The target is a bacterial polymerase nucleotidyl transferase domain-containing protein.

Target sequence, possibly a single domain: MKQTIINKLREFFTLQPVEKVWIFGSYSRGEESKESDIDILVRFDKSANVTLFKYISIVNALQSLLRKKIDLVEEGQLKDFAKDSAEQDKILIYERKA

Starting antibody Fv, numbered sequentially along each chain: VH: QVQLQQSDAELVKPGASVKISCKASGYDLVYFSIHWVKQKPEQGLEWIGYIEQAEGDIKYNEKFKGKATLTADKSSSTAYMQLNSLTSEDSAVYFCKMGLLSYWGQGTTLTVSS VL: DIVMTQSQKFMSTSLGNRVSVTCKASQNIGNQLAWFQQKPGQSPKTLIYSASYRASGVPDRFTGSGSGTDFTLTINNVQSEDLAEYFCQQHKNYPWTFGGGTKLEIK

Co-folded model of the target and the binder:
């Protein structure tokens, strides 16, 4: 499953104002169904001024590219009950190096 | 499946203007930036600029400000580059591309000849 | 502007060999470098972005490495279809800038 999705995510995020991108949730564990959302954790560049419109544009572009529902979550914005499980199963797929 | 189709080659006189088109199929153009690149024979590649419709973002290489104008039409999924006040230095192959994604147009050859 | 330098204009190799194309940036660009392949009369084809990530459909024998100012595209087990020109491009700052290219010949 995952390598073609990972490749498309990497190609897309290379041009975005992001430092790191992870997959977590069912896709990271290999437990996804056809109906599963792709859960993506992102750390935006500190200097980025990411507007709500830019955020929505990223989600829409990814959904168009992957033909899947995307749950895009900024690092630090996970609800408390989800933080431990996401930290345990997240897989780094993209990193910008300074 | 994704294709960027550019308009046909152009032969024009110095001083004229030309408008090169880049039509996307397979993706919604509004969510992706379209970049334009100039390649002269036996010379390198030069980045001209990009247009990204979702935020109305346009950026030009300073070298091409006043020479190139980038626009796009959402309804036809087509990006355009207009080149003004053409000289022989503008003779080149011009490519459109979707950022760093693996989608390039086929190129449009522009020949400026007196 | 960030100047990208490919000091090797031409390289020759034989089928099956390993060849490395180098690229140097005039300032630190982190890992924000792409490699392109172009055959005569064709559009460039993206091989590598972010220094080491292969684009979709690019064979494993193409690998990218480096960070900062010094970058390398390595082609293992060179095939006849690898006869092309190879360009680097930085994508850290606008304007994006390209190296001058390296033409690979197969003897």
């Amino acid at each position: 499953m995952k390598q073609t999705i990972i490749n498309k995510l990497r190609e897309f995020f290379t041009l975005q104002p992001v430092e790191k991108v992870w997959i977590f949730g069912s896709y990271s564990r290999g437990e996804e169904s056809k109906e599963s959302d792709i859960d993506i954790l992102v750390r935006f560049d500190k200097s980025a001024n990411v507007t709500l419109f830019k955020y929505i544009s990223i989600v829409n572009a990814l959904q168009s590219l992957l033909r899947k529902k995307i749950d895009l979550v900024e690092e630090g914005q996970l609800k408390d009950f989800a933080k431990d499980s996401a930290e345990q199963d997240k897989i780094l797929i993209y990193e910008r190096k300074a | 499946q994704v294709q960027l189709q550019q308009s046909d080659a152009e032969l024009v006189k110095p001083g004229a203007s030309v408008k090169i088109s880049c039509k996307a199929s397979g993706y919604d153009l509004v969510y992706f930036s379209i970049h334009w690149v100039k390649q002269k024979p036996e010379q390198g590649l030069e980045w001209i600029g990009y247009i990204e419709q979702a935020e109305g973002d346009i950026k030009y290489n300073e070298k091409f400000k006043g020479k190139a104008t980038l626009t796009a039409d959402k309804s036809s999924s087509t990006a355009y580059m207009q080149l003004n006040s053409l000289t022989s230095e503008d003779s080149a192959v011009y490519f459109c591309k979707m950022g760093l994604l693996s989608y390039w147009g086929q190129g449009t050859t522009l020949t400026v000849s007196s | 502007d960030i100047v990208m330098t490919q000091s090797q204009k031409f390289m020759s190799t034989s089928l099956g060999n390993r060849v490395s194309v180098t690229c140097k940036a005039s300032q630190n660009i982190g890992n924000q470098l792409a490699w392109f392949q172009q055959k005569p009369g064709q559009s460039p084809k993206t091989l590598i972005y972010s220094a080491s990530y292969r684009a979709s459909g690019v064979p494993d024998r193409f690998t990218g490495s480096g960070s900062g100012t010094d970058f390398t595209l390595t082609i293992n087990n060179v095939q006849s279809e690898d006869l092309a020109e190879y360009f680097c491009q930085q994508h850290k700052n606008y304007p994006w800038t390209f190296g001058g290219g390296t033409k690979l010949e197969i003897k």

All structures and binding effects described here were predicted by computation, and none was measured.

## Design 1

The starting antibody, as the current lead, received heavy I34→M / heavy D57→S / heavy L100→G / light Q32→R. Heavy I34 and D57 had no stable target contact. Heavy L100, in CDR-H3, packed against target L15, and light Q32, in CDR-L1, packed against and hydrogen-bonded to target R96.

Computed binding held level, and the changes were dropped. Heavy G100 formed a backbone hydrogen bond with target F12, while light H91 picked up target L15, perhaps offsetting the lost leucine.

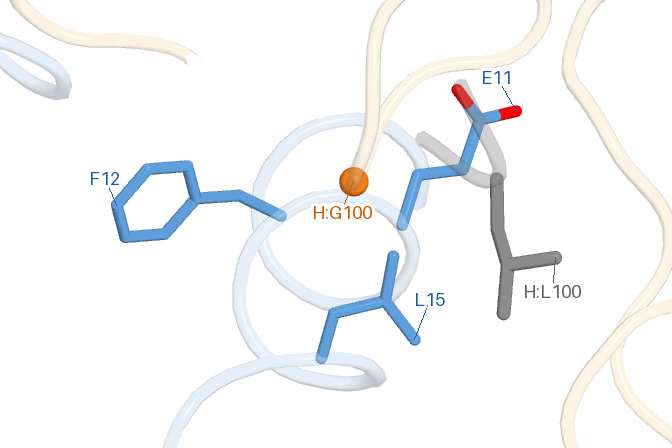
Heavy L100→G near target E11, F12 and L15, with the old binder overlaid on the new pose (old side chain gray, new orange, target blue). Here and below, any dashes link polar atoms that lie close in one sampled model; the description keeps to bonds found in a majority of the models.

## Design 2

Light N31→D altered a CDR-L1 residue that lay against target R96 and K97 and hydrogen-bonded to the backbone of E95 and K97.

The design ranked alongside the current lead and was not kept. The aspartate retained target K97 but lost E95 and R96. An acid might suit this basic tail, but it formed no salt bridge here.

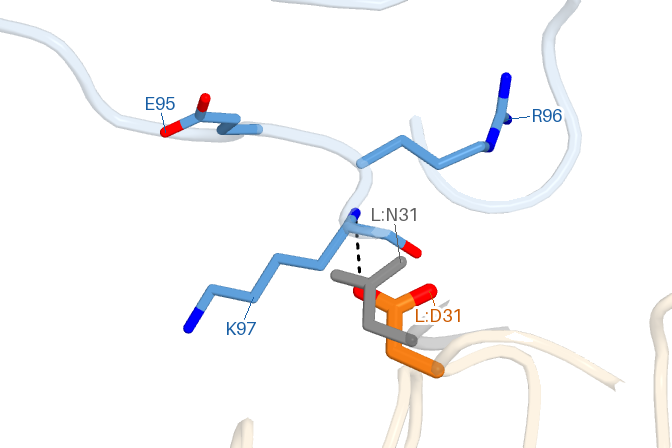
Light N31→D beside target E95, R96 and K97.

## Design 3

In light Q32→R / light H91→N, the glutamine had bonded to target R96, and the CDR-L3 histidine had grazed target T14.

The pair was predicted to bind worse and was discarded. No reliable pose emerged, so contacts could not explain the loss. Design 1 had tolerated the arginine, which cast some suspicion on losing the histidine ring.

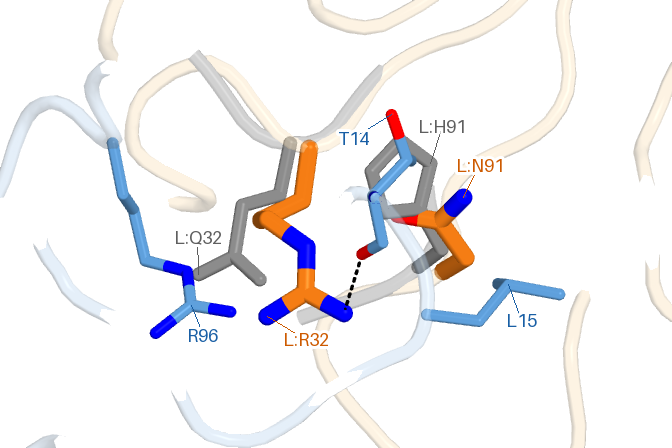
Light Q32→R / light H91→N near target T14, L15 and R96.

## Design 4

Heavy Y27→F / light Y53→Q replaced two tyrosines. The first, in CDR-H1, rested on target L65. The second, in CDR-L2, packed against target R10 and Y94 and hydrogen-bonded to the E95 backbone.

Computed binding was essentially unchanged, so the current lead stayed. Both replacements made only glancing contact, but heavy Y31 and F32 gained contacts along the target helix spanning S57 to L65, possibly compensating.

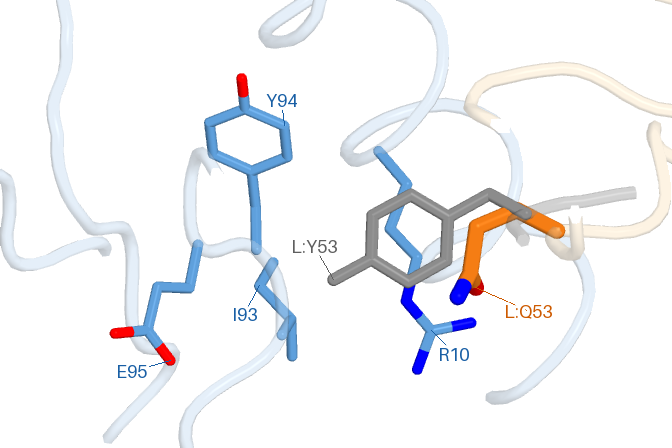
Light Y53→Q beside target R10, I93, Y94 and E95.

## Design 5

Light Q32→R was made alone, replacing the side chain that hydrogen-bonded to target R96.

It ranked neither higher nor lower and was set aside. The arginine still packed against target R96 despite their like charges. Arginines can stack their flat ends, which may explain the tolerance. This result pointed further toward light H91→N as the liability in design 3.

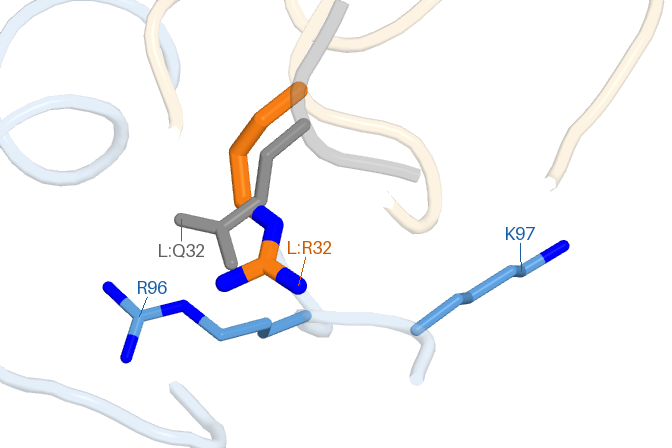
Light Q32→R beside target R96 and K97.

## Design 6

Next came heavy E52→F / heavy L100→M / light N31→D / light Q32→R. Heavy E52, in CDR-H2, had no lasting contact, heavy L100 sat on target L15, and the light pair held the target's tail from E95 to K97.

Computed binding went up sharply, and this became the current lead. Heavy M100 covered target T14 and L15, heavy F52 brushed target S57, and heavy F32 gained target S64 and L65. Flexible methionine may have fitted the hydrophobic surface better. Each light change had been neutral alone, so the gain probably came from the heavy changes or from the combination.

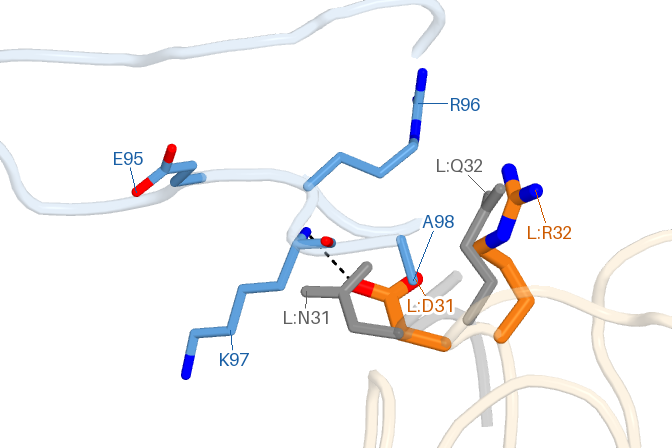
Light N31→D / light Q32→R beside target E95, R96, K97 and A98.

## Design 7

This design carried heavy Y31→D / heavy A54→Q / heavy M100→G / light H91→L. Heavy Y31 had packed against target N60 and A61, heavy A54 had skimmed target F53, and heavy M100 and light H91 had shared target L15.

It was expected to be a much weaker binder and was rejected. Heavy D31 kept only target A61, heavy G100 offered just a backbone bond to target F12, and light L91 scarcely reached L15. Losing so much packing together was the likely cause, though no single change could be blamed.

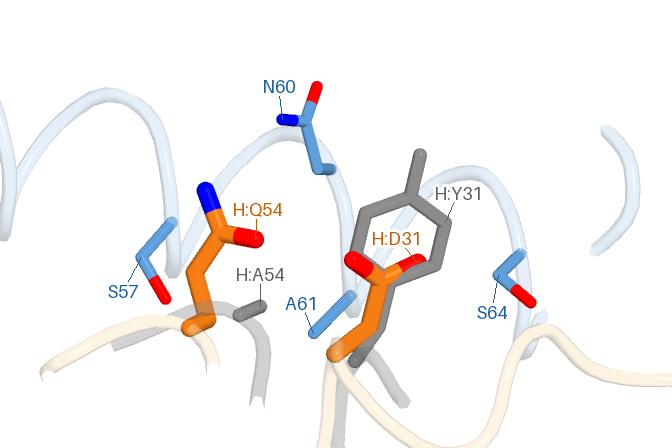
Heavy Y31→D / heavy A54→Q near target S57, N60, A61 and S64.

## Design 8

Heavy F32→W enlarged a CDR-H1 ring nestled among target F12, A61, S64 and L65.

The change was predicted to destabilize the complex severely and was not kept. Tryptophan retained all but target S64, while heavy G26 lost its bond to target R67 and heavy L101 lost target L65. The larger ring probably displaced its neighbors at a site sized for phenylalanine.

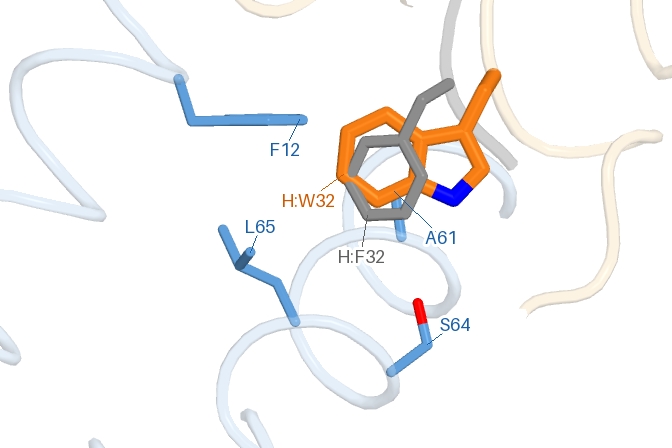
Heavy F32→W among target F12, A61, S64 and L65.

## Design 9

Heavy Y27→R exchanged the ring lying on target S64 and L65 for a positive side chain.

The ranking hardly moved, and the current lead stood. Arginine still packed against target L65 and hydrogen-bonded to the backbone of S64 and L65, but came near the like charges of K8 and R67. These effects may have canceled.

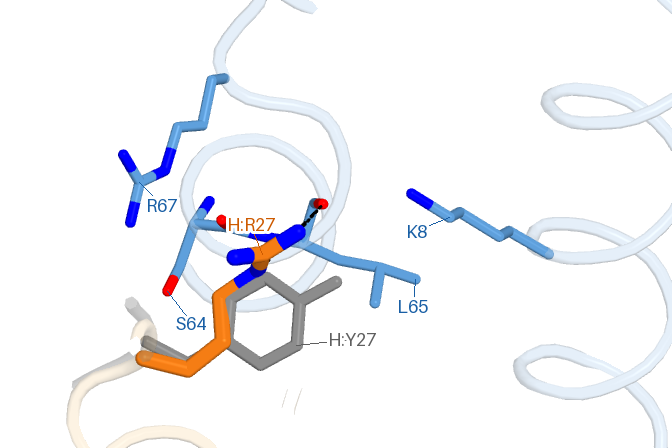
Heavy Y27→R near target K8, S64, L65 and R67.

## Design 10

The changes were heavy D28→N / heavy M100→G / heavy L101→I / light Y94→T. The heavy D28 backbone had bonded to target S64, heavy M100 had covered target T14 and L15, and heavy L101 had touched target E11, F12 and L65. Light Y94 had no steady partner.

Computed binding went down, and the set was dropped. Heavy N28 lost the bond, heavy I101 kept only target L65, and heavy G100 again bonded to the target F12 backbone. A new salt bridge between light D31 and target R96 apparently could not make up for these losses.

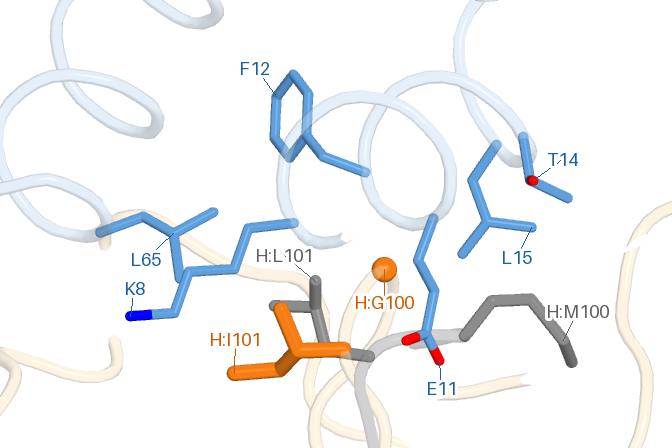
Heavy M100→G / heavy L101→I near target K8, E11, F12, T14, L15 and L65.

## Design 11

Heavy M100→P / heavy L101→I altered the adjacent CDR-H3 residues that lay across target E11, F12, T14, L15 and L65.

This design ranked far lower and was discarded. The proline packed only against target F12, and the isoleucine just brushed target E11 and T14. Proline and β-branched isoleucine both restrict the backbone, so the short loop may have been unable to settle against the helix.

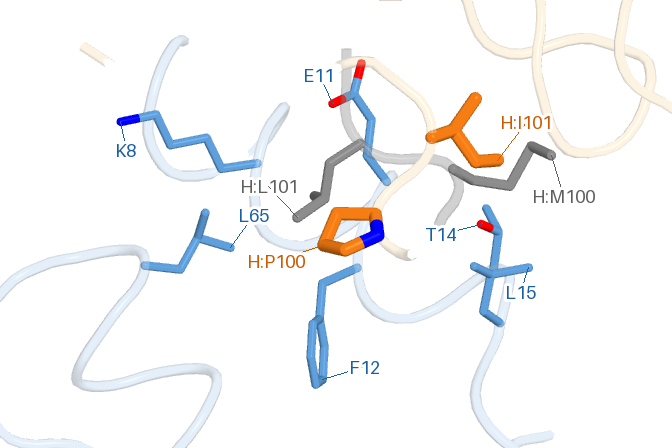
Heavy M100→P / heavy L101→I near target K8, E11, F12, T14, L15 and L65.

## Design 12

Heavy G26→M / heavy G99→V / heavy L101→E / light R32→K came together. The heavy G26 backbone had bonded to target R67, heavy G99 had grazed target L15, heavy L101 had packed against target E11, F12 and L65, and light R32 had rested on target R96.

The result was predicted to bind far worse and was rejected. With no dependable pose, any explanation was tentative. A glutamate beside target E11 and hydrophobic residues was one plausible cause, and crowding by the valine was another.

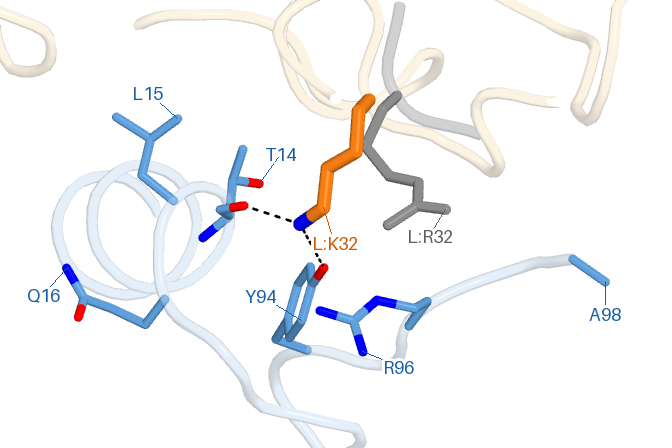
Light R32→K with target T14, L15, Q16, Y94, R96 and A98.

## Design 13

Light Y49→L changed a framework residue that spanned target R10, E11 and T14 and hydrogen-bonded to the E11 backbone.

Computed binding stayed about the same, and the tyrosine was retained. Leucine touched only target E11, but light S50 and S56 gained hydrogen bonds to target Y94 and E11, respectively, which may have covered the loss.

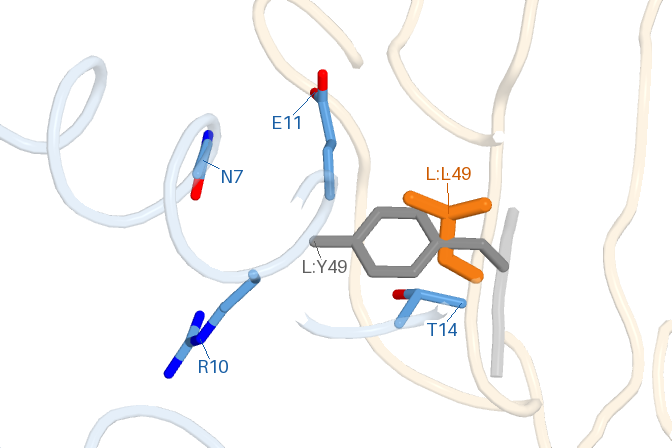
Light Y49→L beside target N7, R10, E11 and T14.

## Design 14

In heavy E55→L / heavy M100→K, the CDR-H2 glutamate had packed against target F53, formed a salt bridge with K54 and hydrogen-bonded to S57. The methionine had covered target T14 and L15.

The pair was predicted to destabilize the complex greatly and was dropped. No trustworthy pose was obtained. Removing a salt bridge and placing a charge on a hydrophobic patch could each have contributed.

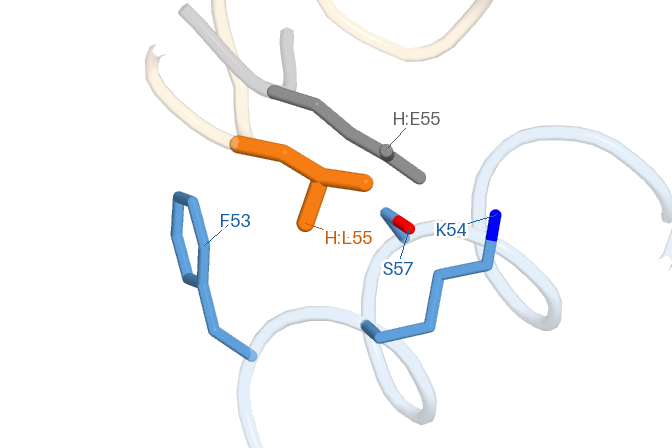
Heavy E55→L near target F53, K54 and S57.

## Design 15

Heavy L101→A shortened the CDR-H3 side chain that contacted target E11, F12 and L65.

The design was expected to be a stronger binder and became the current lead. Alanine packed against target E11 and formed a backbone-to-backbone hydrogen bond with it, while heavy M100 shifted onto target E11, F12 and L65. The smaller residue probably let the loop sit closer and left room for the methionine.

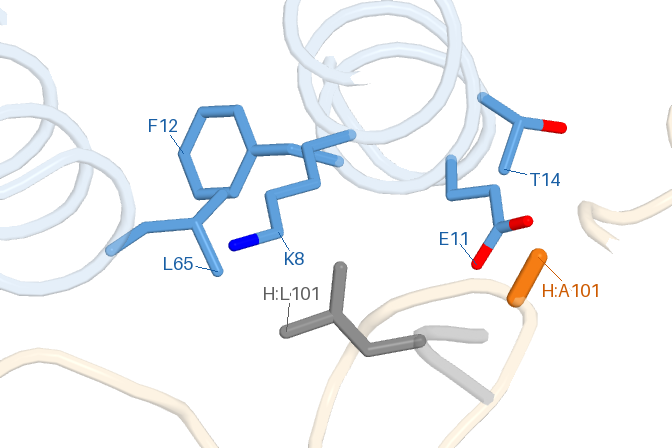
Heavy L101→A near target K8, E11, F12, T14 and L65.

## Design 16

Heavy Y31→M / heavy M100→Y replaced the tyrosine on target N60 and A61 and the methionine on target E11, F12 and L65.

Computed binding went down steeply, and neither change was kept. Heavy M31 made only faint contact. Heavy Y100 had the methionine's partners, but heavy F32 lost target F12 and heavy A101 lost its backbone bond. Crowding by the new ring, thinner packing at heavy position 31, or both may have been responsible.

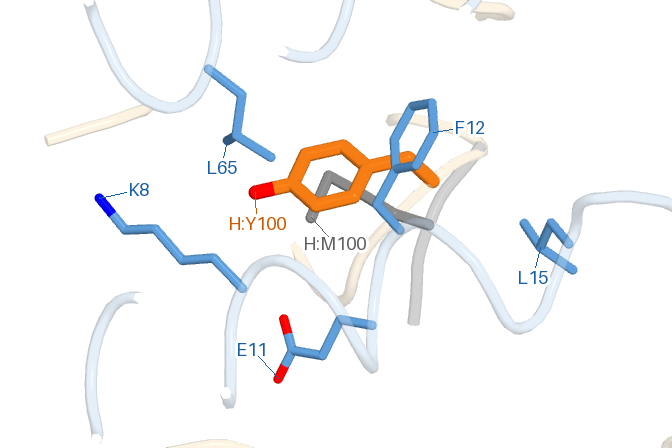
Heavy M100→Y among target K8, E11, F12, L15 and L65.

## Design 17

Heavy G26→D / heavy Q53→E introduced two acids. The CDR-H1 glycine had bonded to target R67 through its backbone, and the CDR-H2 glutamine had no stable contact.

This design ranked higher and took over as the current lead. Heavy D26 kept the backbone bond, heavy E53 still had no steady partner, and heavy F32 regained target S64. The contacts explained little, although longer-range attraction to target R67 and K54 may have helped.

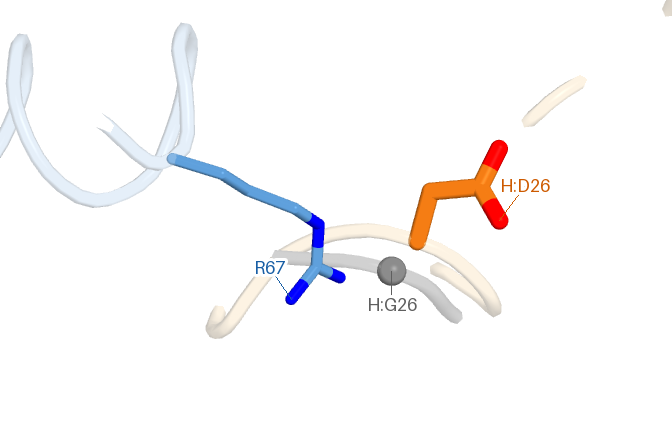
Heavy G26→D beside target R67.

## Design 18

Light S50→G removed a CDR-L2 side chain that hydrogen-bonded to target T14 and Y94 and packed against the latter.

The variant was predicted to bind much worse and was rejected. Glycine only skimmed target T14, light Y53 lost its bond to target E95, and heavy A101 lost target E11. The serine hydroxyl seemed to anchor the antibody between a target helix and strand, and a new salt bridge from heavy D26 to target R67 did not compensate.

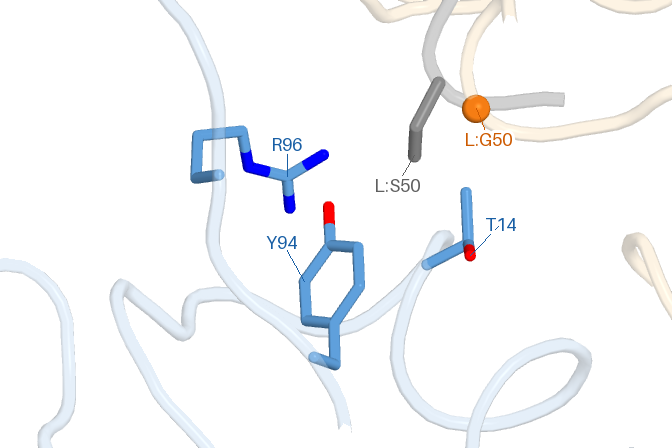
Light S50→G near target T14, Y94 and R96.

## The resulting antibody

Design 17 was the best overall and ranked far higher than the start, with a confidently predicted interface. It carried heavy G26→D / heavy E52→F / heavy Q53→E / heavy L100→M / heavy L101→A / light N31→D / light Q32→R.

Final sequence: VH: QVQLQQSDAELVKPGASVKISCKASDYDLVYFSIHWVKQKPEQGLEWIGYIFEAEGDIKYNEKFKGKATLTADKSSSTAYMQLNSLTSEDSAVYFCKMGMASYWGQGTTLTVSS VL: DIVMTQSQKFMSTSLGNRVSVTCKASQNIGDRLAWFQQKPGQSPKTLIYSASYRASGVPDRFTGSGSGTDFTLTINNVQSEDLAEYFCQQHKNYPWTFGGGTKLEIK

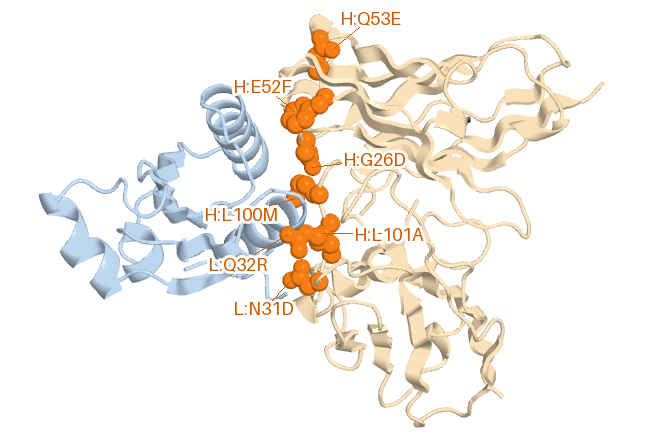
The final complex, with the target pale blue, the binder pale orange and side chains that differ from the start as orange spheres.

## What the target wants

The predictions favored closely fitted packing on the patch formed by target F12, A61 and L65. This meant phenylalanine at heavy 32, flexible methionine at heavy 100, and small alanine at heavy 101, whose backbone could bond to target E11. Heavy Y31 covered target N60 and A61, while light H91 and W96 covered target L15.

Around that core, they favored serine at light 50 to bridge target T14 and Y94. The best design also placed acids near basic target residues: heavy E55 at K54, light D31 at R96 and heavy D26 near R67, although none was shown to help alone. Heavy 27 and light 32, 49 and 53 tolerated the replacements tried in neutral designs.

The clearest things to avoid were tryptophan at heavy 32 and glycine at light 50, each very costly alone in the predictions. Charge, proline or tyrosine at heavy 100, isoleucine or glutamate at heavy 101, and replacement of heavy Y31, heavy E55 or light H91 were also disfavored, though only in combination with other changes.